Lecture notes: reshaping a small helical binder against a pyridoxamine 5'-phosphate oxidase family protein

The target is a pyridoxamine 5'-phosphate oxidase family protein from the bacterium Zhenpiania hominis, and the chain used here may be only one domain of it. Its sequence is: MDEIMEFLKECKTSFVATCGGDQPYVRPQGFSMIYNGSLCFCTADEKATSKELKANPNVEISAANGTKFIRIRGKAEFQGQDAAEKALEMMPQLAQMVRPGKFEIFAVKGGTAVIADLTTGESKTIAL

The site mixes charge with grease. Target residues Lys12, Arg27, Lys47 and Arg99 bring positive charge, while Phe15, Pro28, Met91, Leu94 and Met97 offer hydrophobic surface. Thr13, Thr49, Gln93 and Gln96 add polar groups between them.

The binder is a minibinder of 82 residues, and its starting sequence is: GLKETLFLFIIMFMEDVLDHPDATPEHQAEMFSIFLKGLKMMDKNPSKEEVKELANELLRFMRSSPVDSELLEEAVLEVINS

Folding the sequences together gives this model.
């Protein structure tokens, strides 16, 4: 888990793939945390990302930095208000956004993260 | 910290611009310009004033764009006033 978080911080931006029916969508993501042993990301109830993940929880997140990349694959599991409040502790300026049902945290569960280096051919698989 | 928070807000607004049916290529280009400034900010140790300058640029763009994000606008104002 810590290696995943360290790499995501180095990348600064990751990209979240969702399904809107038969149409794939990919959108930027700038937040991640470990909460209750799970890798978590954020969205909001009004966003298409949230609606798509609630209809189909299959999700993949990718990011790259230099010759390294990560692929995070699993199912989105939306968390309760406690997770949103944990995010507020990390970023107090989120206070305007942390309201019941508005700011949302989802965990990626039941899958894997693969960190790979394209120049060495080395890869590491981490269960989620 | 303040720069990481602003960068998150830049990314959240970029998502909104990319999804908005009325966002023109010009809106997307301006959003991308702000995103690149945010990336440069993250690689440096900016002053509080430098972070606020970028936050003001984001706010001005948000207000001129077709995207309506009242909560995010308020959040960006908190950065400016902090």
């Amino acid at each position: 888990m810590d290696e995943i978080m360290e790499f995501l911080k180095e990348c600064k931006t990751s990209f979240v793939a969702t399904c809107g029916g038969d149409q794939p969508y990919v959108r930027p993501q700038g937040f991640s945390m470990i909460y209750n042993g799970s890798l978590c990301f954020c969205t909001a109830d009004e966003k298409a990302t949230s609606k798509e993940l609630k209809a189909n929880p299959n999700v993949e997140i990718s990011a790259a930095n230099g010759t390294k990349f990560i692929r995070i694959r699993g199912k989105a599991e939306f968390q309760g208000q406690d997770a949103a409040e944990k995010a507020l502790e990390m970023m107090p300026q989120l206070a305007q956004m942390v309201r019941p049902g508005k700011f949302e945290i989802f965990a990626v569960k039941g899958g894997t993260a693969v960190i790979a280096d394209l120049t060495t051919g080395e890869s590491k698989t981490i269960a989620l | 910290g303040l720069k990481e928070t602003l960068f998150l807000f830049i990314i959240m607004f970029m998502e909104d611009v990319l999804d908005h049916p009325d966002a023109t290529p010009e809106h997307q280009a301006e959003m991308f310009s702000i995103f690149l400034k945010g990336l440069k900010m993250m690689d440096k140790n900016p002053s509080k004033e430098e972070v606020k300058e970028l936050a003001n640029e984001l706010l001005r763009f948000m207000r001129s764009s077709p995207v309506d994000s009242e909560l995010l606008e308020e959040a960006v104002l908190e950065v400016i006033n902090s």

Helix 1 of the binder supplied most of the contacts, with help from helices 2 and 4. Three acidic residues made salt bridges: the binder's Asp16 with target Lys47, Asp19 with Arg27, and Asp43 with Lys12. Nothing here was tested at the bench; the structures and the effects on binding are all model predictions. Each mutant below is compared with the baseline, meaning the best design up to that point.

The first mutant was I11V/E15K. It was computed to be strongly unfavorable, so the starting design remained the baseline. There, the binder's Ile11 lay against target Thr13, Pro28, Gln29 and Gly30. Glu15, further along helix 1, rested on target Arg27, Pro28 and Lys47 and hydrogen-bonded to Thr49. The model could not place the mutant reliably, so no new contacts can be read. A likely factor is charge, since E15K set a positive side chain beside target Arg27 and Lys47.

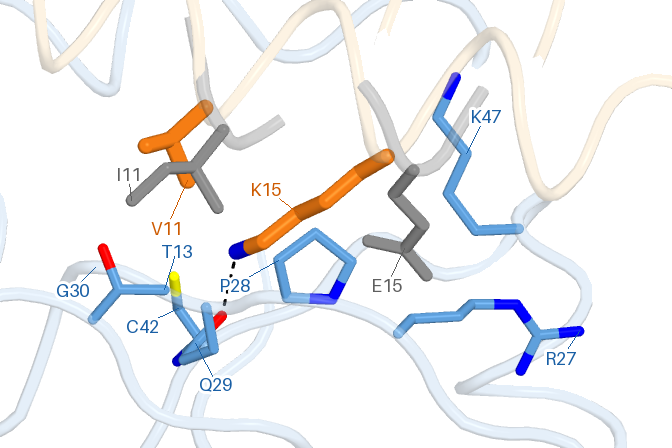
Close-up of I11V/E15K, old side chains gray and new ones orange, with target residues including Arg27, Pro28 and Lys47 in blue. Here and below, any dashes link polar atoms that lie close in one sampled model; the text goes by what most predictions agree on, which may be fewer bonds.

Next came E15P/F35Q. This pair, too, was computed to be strongly unfavorable, and the baseline did not change. Phe35 on the binder's helix 2 had rested on target Thr13, and Glu15 had held the contacts just described. The mutant's pose was again too uncertain to interpret. Proline has neither the charge nor the hydrogen-bonding side chain of glutamate, which may have mattered, but the two mutations cannot be separated.

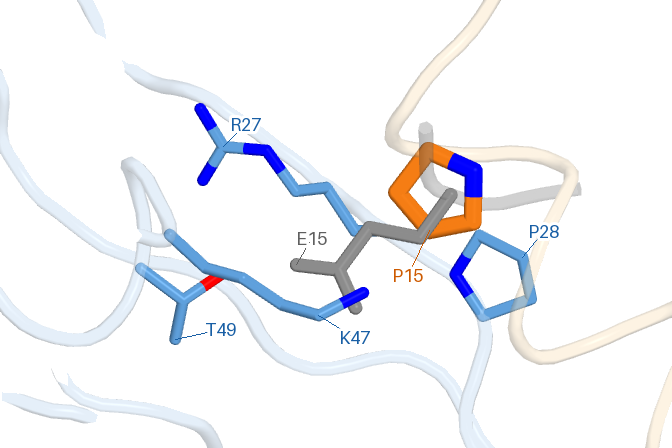
Close-up of E15P, with target Arg27, Pro28, Lys47 and Thr49.

The mutant L2I/E15S was computed to be unfavorable, and the baseline was kept. Leu2 had made only a marginal contact with target Gln93, and Ile2 made no lasting one. Ser15 kept Pro28 but lost Arg27, Lys47 and the hydrogen bond to Thr49. Elsewhere, the binder's Phe9, Leu71 and Ala75 gained contacts with target Met97, Val98 and Gln96 respectively, while Leu39 left Lys12 and Glu78 no longer packed against Gln96. Serine is small and uncharged, so it probably could not replace what glutamate gave.

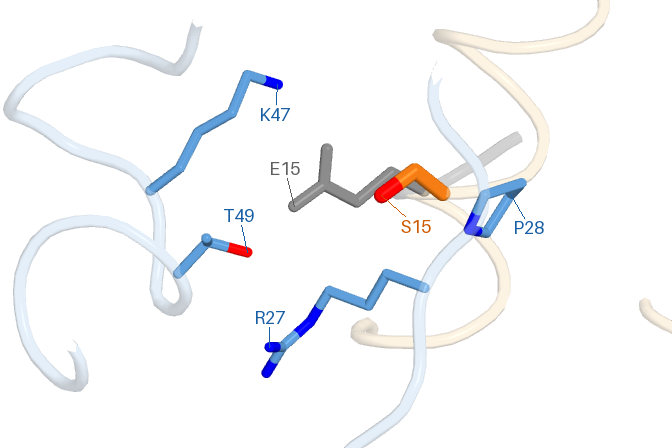
Close-up of E15S, with target Arg27, Pro28, Lys47 and Thr49.

F7L/E15R followed, and it was computed to be strongly unfavorable; the baseline stood. Phe7 of the binder had covered target Lys12, and Glu15 had sat between the target's basic residues. No dependable pose emerged for the mutant. As with lysine, arginine at position 15 would bring like charges together, a plausible cause, though F7L changed at the same time.

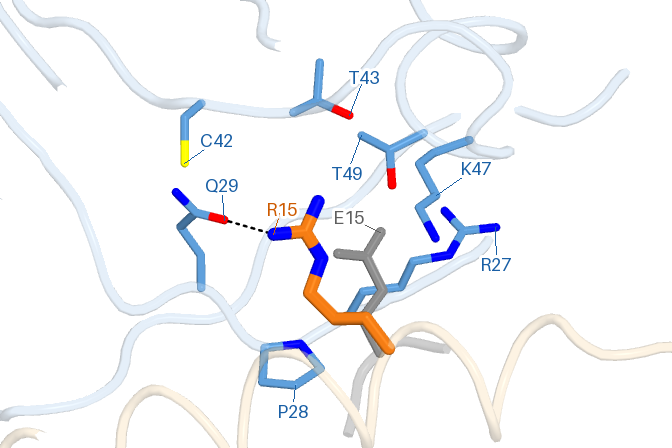
Close-up of E15R, with target residues including Arg27, Pro28, Lys47 and Thr49.

For E4M/I11Y, the effect was computed to be strongly unfavorable, leaving the baseline in place. Glu4 had only grazed target Met91, so it had little to lose, whereas Ile11 had touched Thr13, Pro28, Gln29 and Gly30. The model gave no trustworthy placement of either new side chain. Tyrosine is much larger than isoleucine, and that bulk may not have fitted.

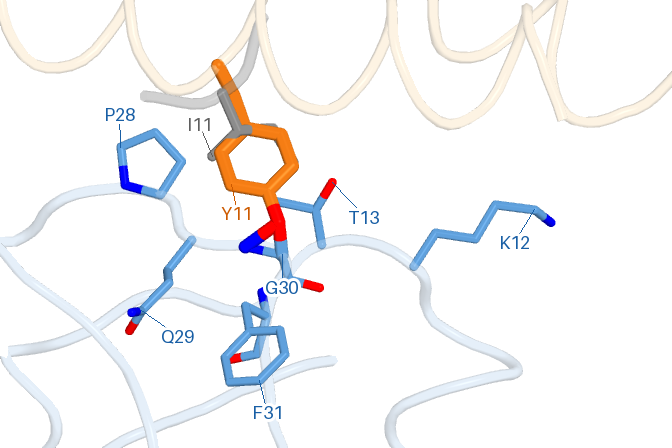
Close-up of I11Y, with target residues including Thr13, Pro28, Gln29 and Gly30.

The mutant F7M/D19G was computed to be strongly unfavorable, and the baseline went on unaltered. Phe7 had packed against target Lys12, and Asp19 had formed a salt bridge with target Arg27. The mutant's contacts could not be resolved. Glycine has no side chain with which to keep that salt bridge, so its loss probably contributed, together with whatever F7M did.

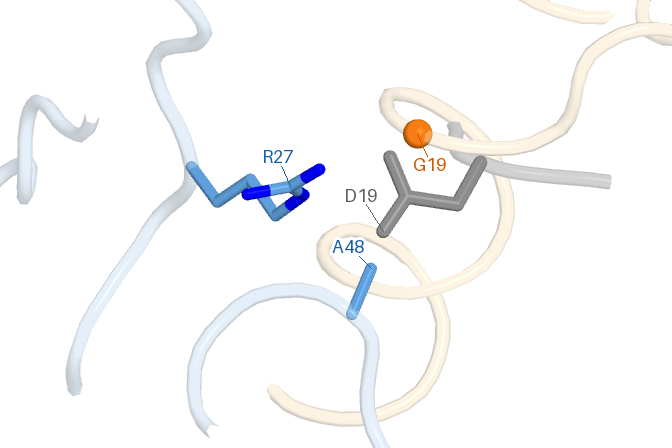
Close-up of D19G, with target Arg27 and Ala48.

In L18Q/F35I, two hydrophobic positions changed together. The result was computed to be strongly unfavorable, and the baseline was retained. Leu18 had lain on target Pro28 and Phe35 on target Thr13; after the change, neither could be placed with confidence. Putting polar glutamine where leucine had met proline is a reasonable suspect, but F35I also removed an aromatic ring, and the pair does not tell the two apart.

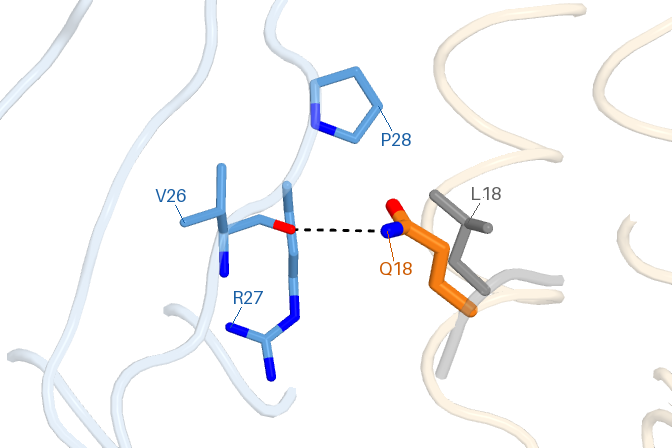
Close-up of L18Q, with target Val26, Arg27 and Pro28.

E4F/L8F was computed to be about neutral, so the baseline was not replaced. Phe4 now packed against target Met91, which Glu4 had hardly reached. Phe8 kept Met91 and Leu94 but gave up Gly30. Nearby, Phe9 moved from target Gln93 to Met97, Ile11 lost Gly30, and Glu15 lost Pro28. The new hydrophobic contact may have been offset by these losses.

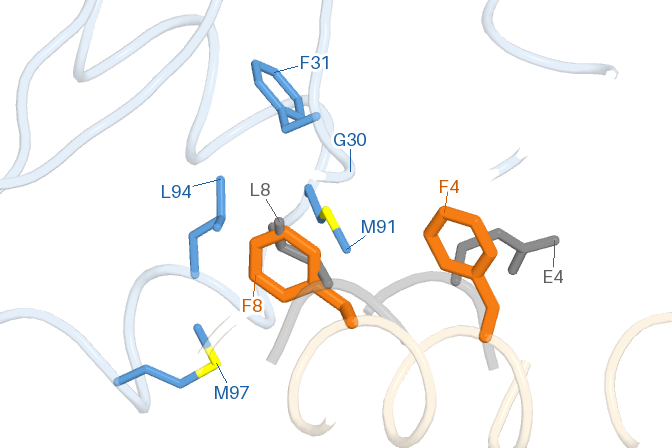
Close-up of L8F and E4F, with target residues including Gly30, Met91 and Leu94.

M14W was a single mutation, so its effect can be read directly. It was computed to be favorable, and the mutant became the new baseline. The binder's Met14 had rested on target Pro28 alone; Trp14 kept that contact and added target Phe15. The broad aromatic side chain of tryptophan probably suits this hydrophobic patch, covering more of it than methionine could.

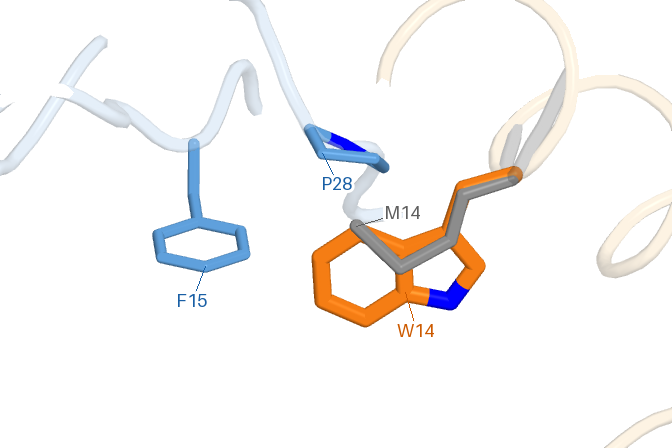
Close-up of M14W, with target Phe15 and Pro28.

Against this Trp14 baseline, the mutant E15L/A75L was computed to be strongly unfavorable and was not carried forward. Glu15 now made a salt bridge with target Lys47, packed against Arg27 and Lys47, and hydrogen-bonded to Thr49. Ala75 on helix 4 touched Met97. The mutant had no reliable pose. Leucine is hydrophobic and uncharged, so it could not have kept the salt bridge, though the larger side chain at position 75 may also have played a part.

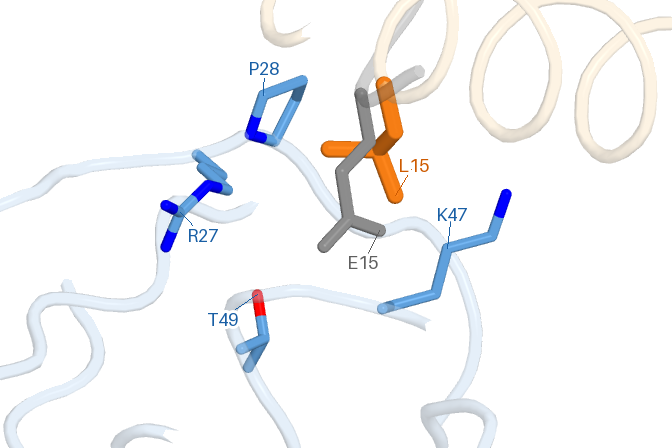
Close-up of E15L, with target Arg27, Pro28, Lys47 and Thr49.

L8M/I11M was computed to be unfavorable, and the Trp14 baseline stayed. Met8 held target Met91 and Leu94 and exchanged Gly30 for Phe31 and Phe103. Met11 held Thr13, Pro28 and Gly30 but dropped Gln29. Farther away, the binder's Phe35 lost Thr13 and Glu78 lost its hydrogen bond to target Gln96. The new contacts with phenylalanine did not make up for the rest, and the contacts as a whole point to no single clear cause.

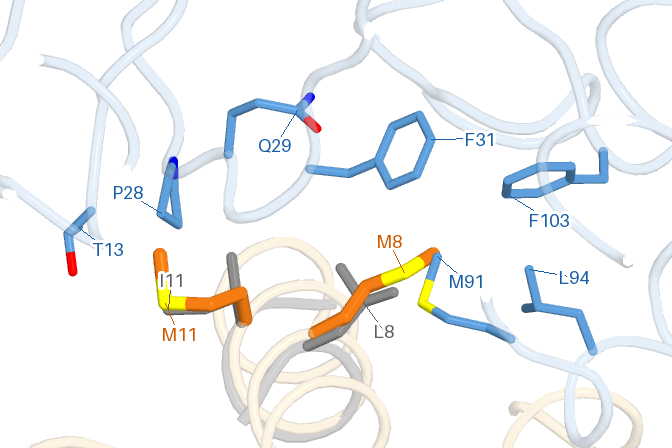
Close-up of L8M/I11M, with target residues including Thr13, Pro28, Met91 and Leu94.

The mutant F7L/E15D was computed to be strongly unfavorable, so the baseline was unchanged. Leu7 still covered target Lys12. Asp15 kept the salt bridge with Lys47 and its contact with Arg27, but lost the hydrogen bond to Thr49. The binder's Leu39 and Asp43 also let go of Lys12. Aspartate has the same charge as glutamate but is shorter, which may explain the lost hydrogen bond; charge alone, it seems, was not enough.

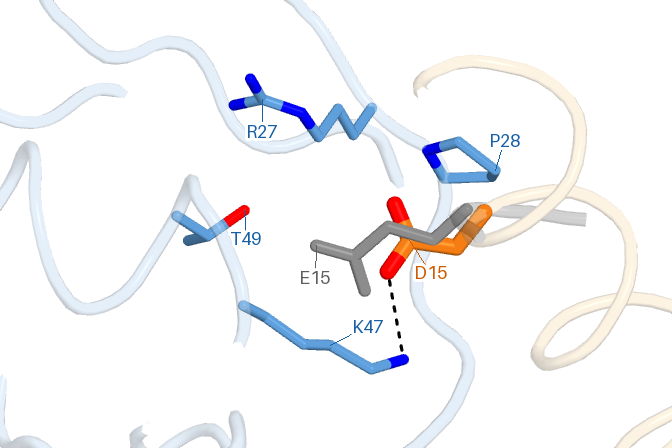
Close-up of E15D, with target Arg27, Pro28, Lys47 and Thr49.

T5N/F9I changed two neighboring parts of helix 1. Together they were computed to be favorable, and the baseline now carried both. Thr5 had packed against target Gln93; Asn5 did the same and also hydrogen-bonded to it. Ile9 left Gln93 and settled on Met97, while the binder's Leu8 lost Met91. Pairing polar asparagine with glutamine and greasy isoleucine with methionine is sensible chemistry, but how much each mutation contributed is unknown.

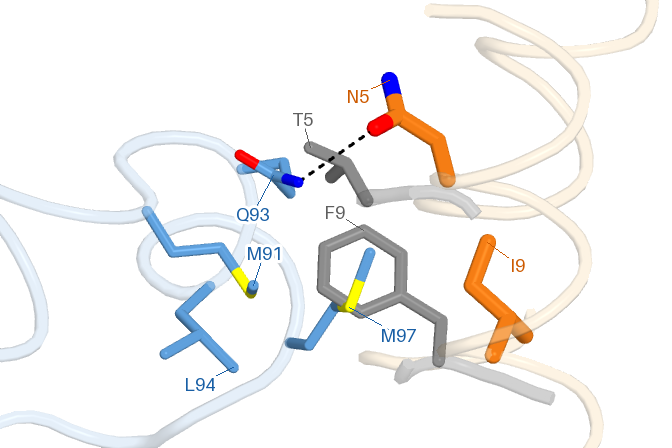
Close-up of T5N/F9I, with target Met91, Gln93, Leu94 and Met97.

L72W, made alone, was computed to be unfavorable, and the baseline held. Trp72 on helix 4 kept target Met97 and added Leu94. Around it, Leu8 gained Met91 but lost Met97, Ile11 lost Thr13, and Leu71 lost Val98. The backbone of Met12 gained a hydrogen bond to Lys47, and Glu78 gained a contact with Gln93. Perhaps the larger side chain disturbed its neighbors; its own contacts would not have foretold the result.

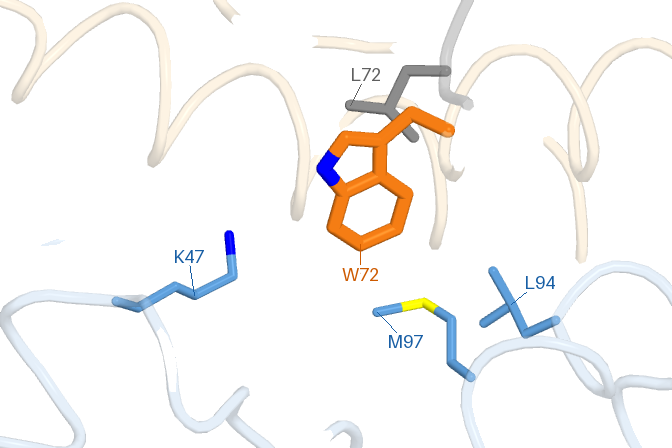
Close-up of L72W, with target Lys47, Leu94 and Met97.

With M12L/E15Y, the change was computed to be unfavorable and the baseline was left alone. Leu12 stayed on target Met97, just as Met12 had. Tyr15 stayed on Arg27 and Lys47, packed against Thr49, and hydrogen-bonded to both the side chain and the backbone of Thr49. The binder's Asn5 lost its hydrogen bond to Gln93, and Leu8 lost Gly30. Tyrosine lacks glutamate's negative charge, which may be why richer contacts did not help.

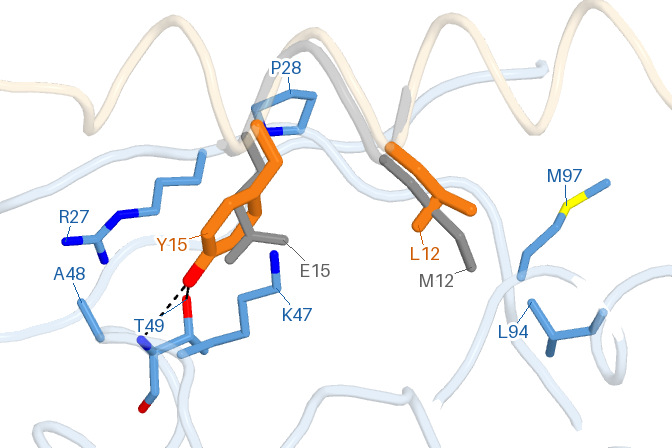
Close-up of E15Y/M12L, with target residues including Arg27, Lys47, Thr49 and Met97.

The mutant F7Q/L71F was computed to be strongly unfavorable, and the baseline stayed put. Gln7 lost target Lys12 and made only a faint contact with Thr13. Phe71 on helix 4 kept Met97 and Val98 but traded Gln96 for Arg99. Ile11 regained Gly30, and Leu39 lost Lys12. The loss of an aromatic side chain over Lys12 may have been costly, but L71F changed alongside it.

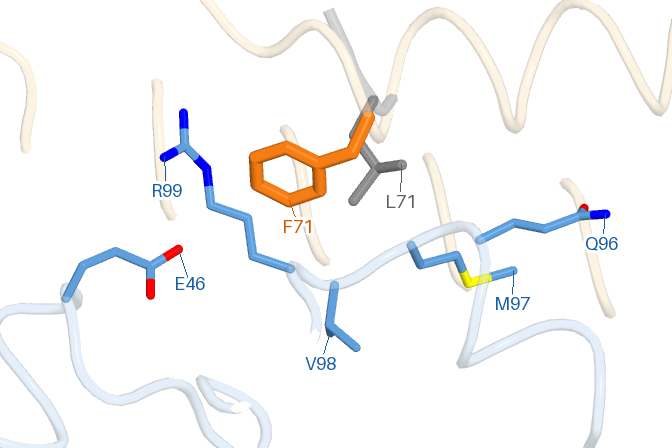
Close-up of L71F, with target residues including Gln96, Met97, Val98 and Arg99.

L8T/F35N replaced two hydrophobic side chains with polar ones. It was computed to be unfavorable, and the baseline was kept. Leu8 had packed against target Gly30, Leu94 and Met97; Thr8 kept only Met97. Phe35 had touched Thr13, and Asn35 made no stable contact with the target. Smaller, more polar side chains probably covered this greasy surface less well.

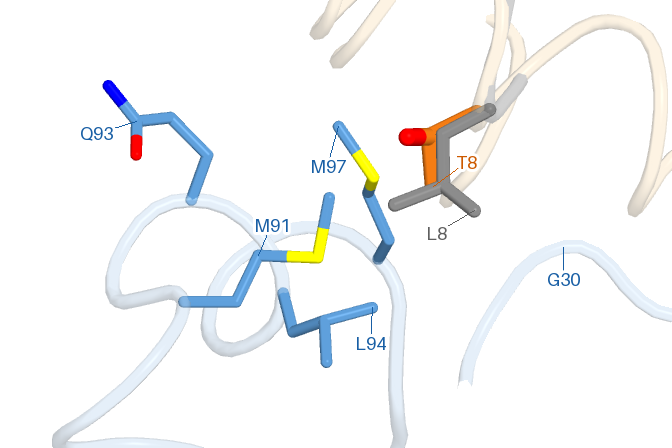
Close-up of L8T, with target residues including Gly30, Leu94 and Met97.

F7Y/L71F was computed to be unfavorable, and it did not displace the baseline. Tyr7 kept target Lys12 and gained a hydrogen bond to Thr13. Phe71 kept Gln96 and Met97 and exchanged Val98 for Arg99, while Phe35 lost Thr13. The contacts do not clearly explain the result. Since F7Q had been tried with the same L71F and fared worse, an aromatic side chain at position 7 was predicted to be better tolerated than glutamine.

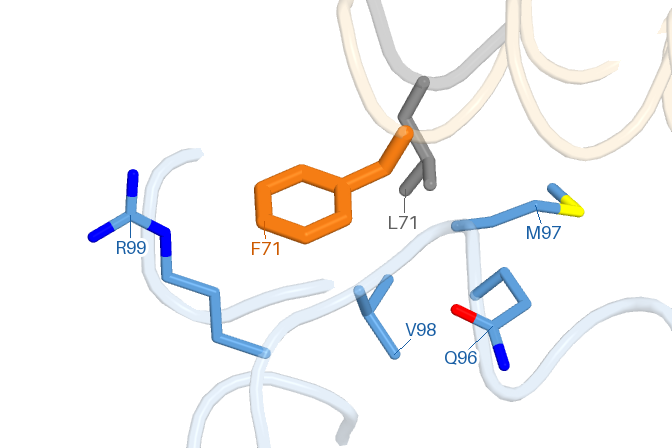
Close-up of L71F, with target Gln96, Met97, Val98 and Arg99.

The best design overall was therefore the baseline carrying T5N, F9I and M14W, which was computed to be strongly favorable relative to the start. Its sequence is: GLKENLFLIIIMFWEDVLDHPDATPEHQAEMFSIFLKGLKMMDKNPSKEEVKELANELLRFMRSSPVDSELLEEAVLEVINS

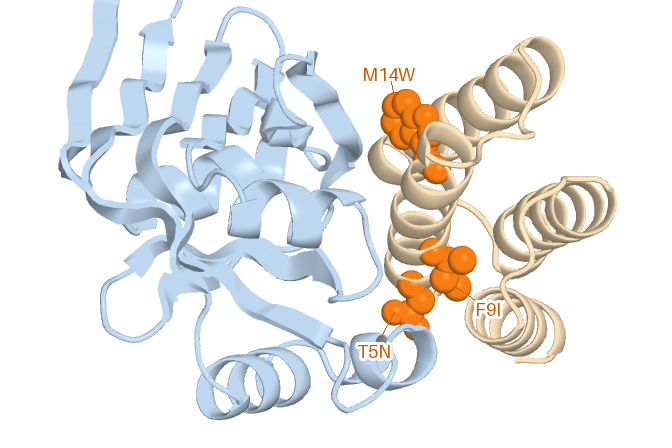
The whole final complex, target pale blue and binder pale orange, with the side chains that differ from the start as orange spheres.

What, then, does this target want from a binder? The predictions favor a first helix that alternates between grease and negative charge. Position 14 gives the cleanest lesson: a large aromatic side chain, tryptophan, over target Phe15 and Pro28. Positions 5 and 9 favored asparagine near Gln93 and isoleucine on Met97, though only as a pair.

Position 15 favored glutamate. Lysine, arginine, proline, leucine, serine, aspartate and tyrosine were all computed to be unfavorable there, but always with a second mutation present. Glutamate joins a negative charge to enough length to reach Thr49, and none of the replacements kept both. Asp16, Asp19 and Asp43 answer the target's basic residues in the same way; of these, only Asp19 was changed, and only alongside F7M.

Phe7, Ile11 and Phe35 are best left alone, since every replacement tried was unfavorable, although always in company. Leu8 should stay hydrophobic: phenylalanine was about neutral in its pair, while the pairs with methionine and threonine were unfavorable. Leu18 on Pro28 probably also wants to stay greasy. On helix 4, Leu72 should not be enlarged to tryptophan, and phenylalanine at position 71 had no favorable showing.

The things to avoid are positive charge facing Arg27 and Lys47, polar side chains over the hydrophobic patches, and added bulk where the fit is already close. More contacts did not always mean a better prediction, so a new contact should be weighed against what its neighbors lose.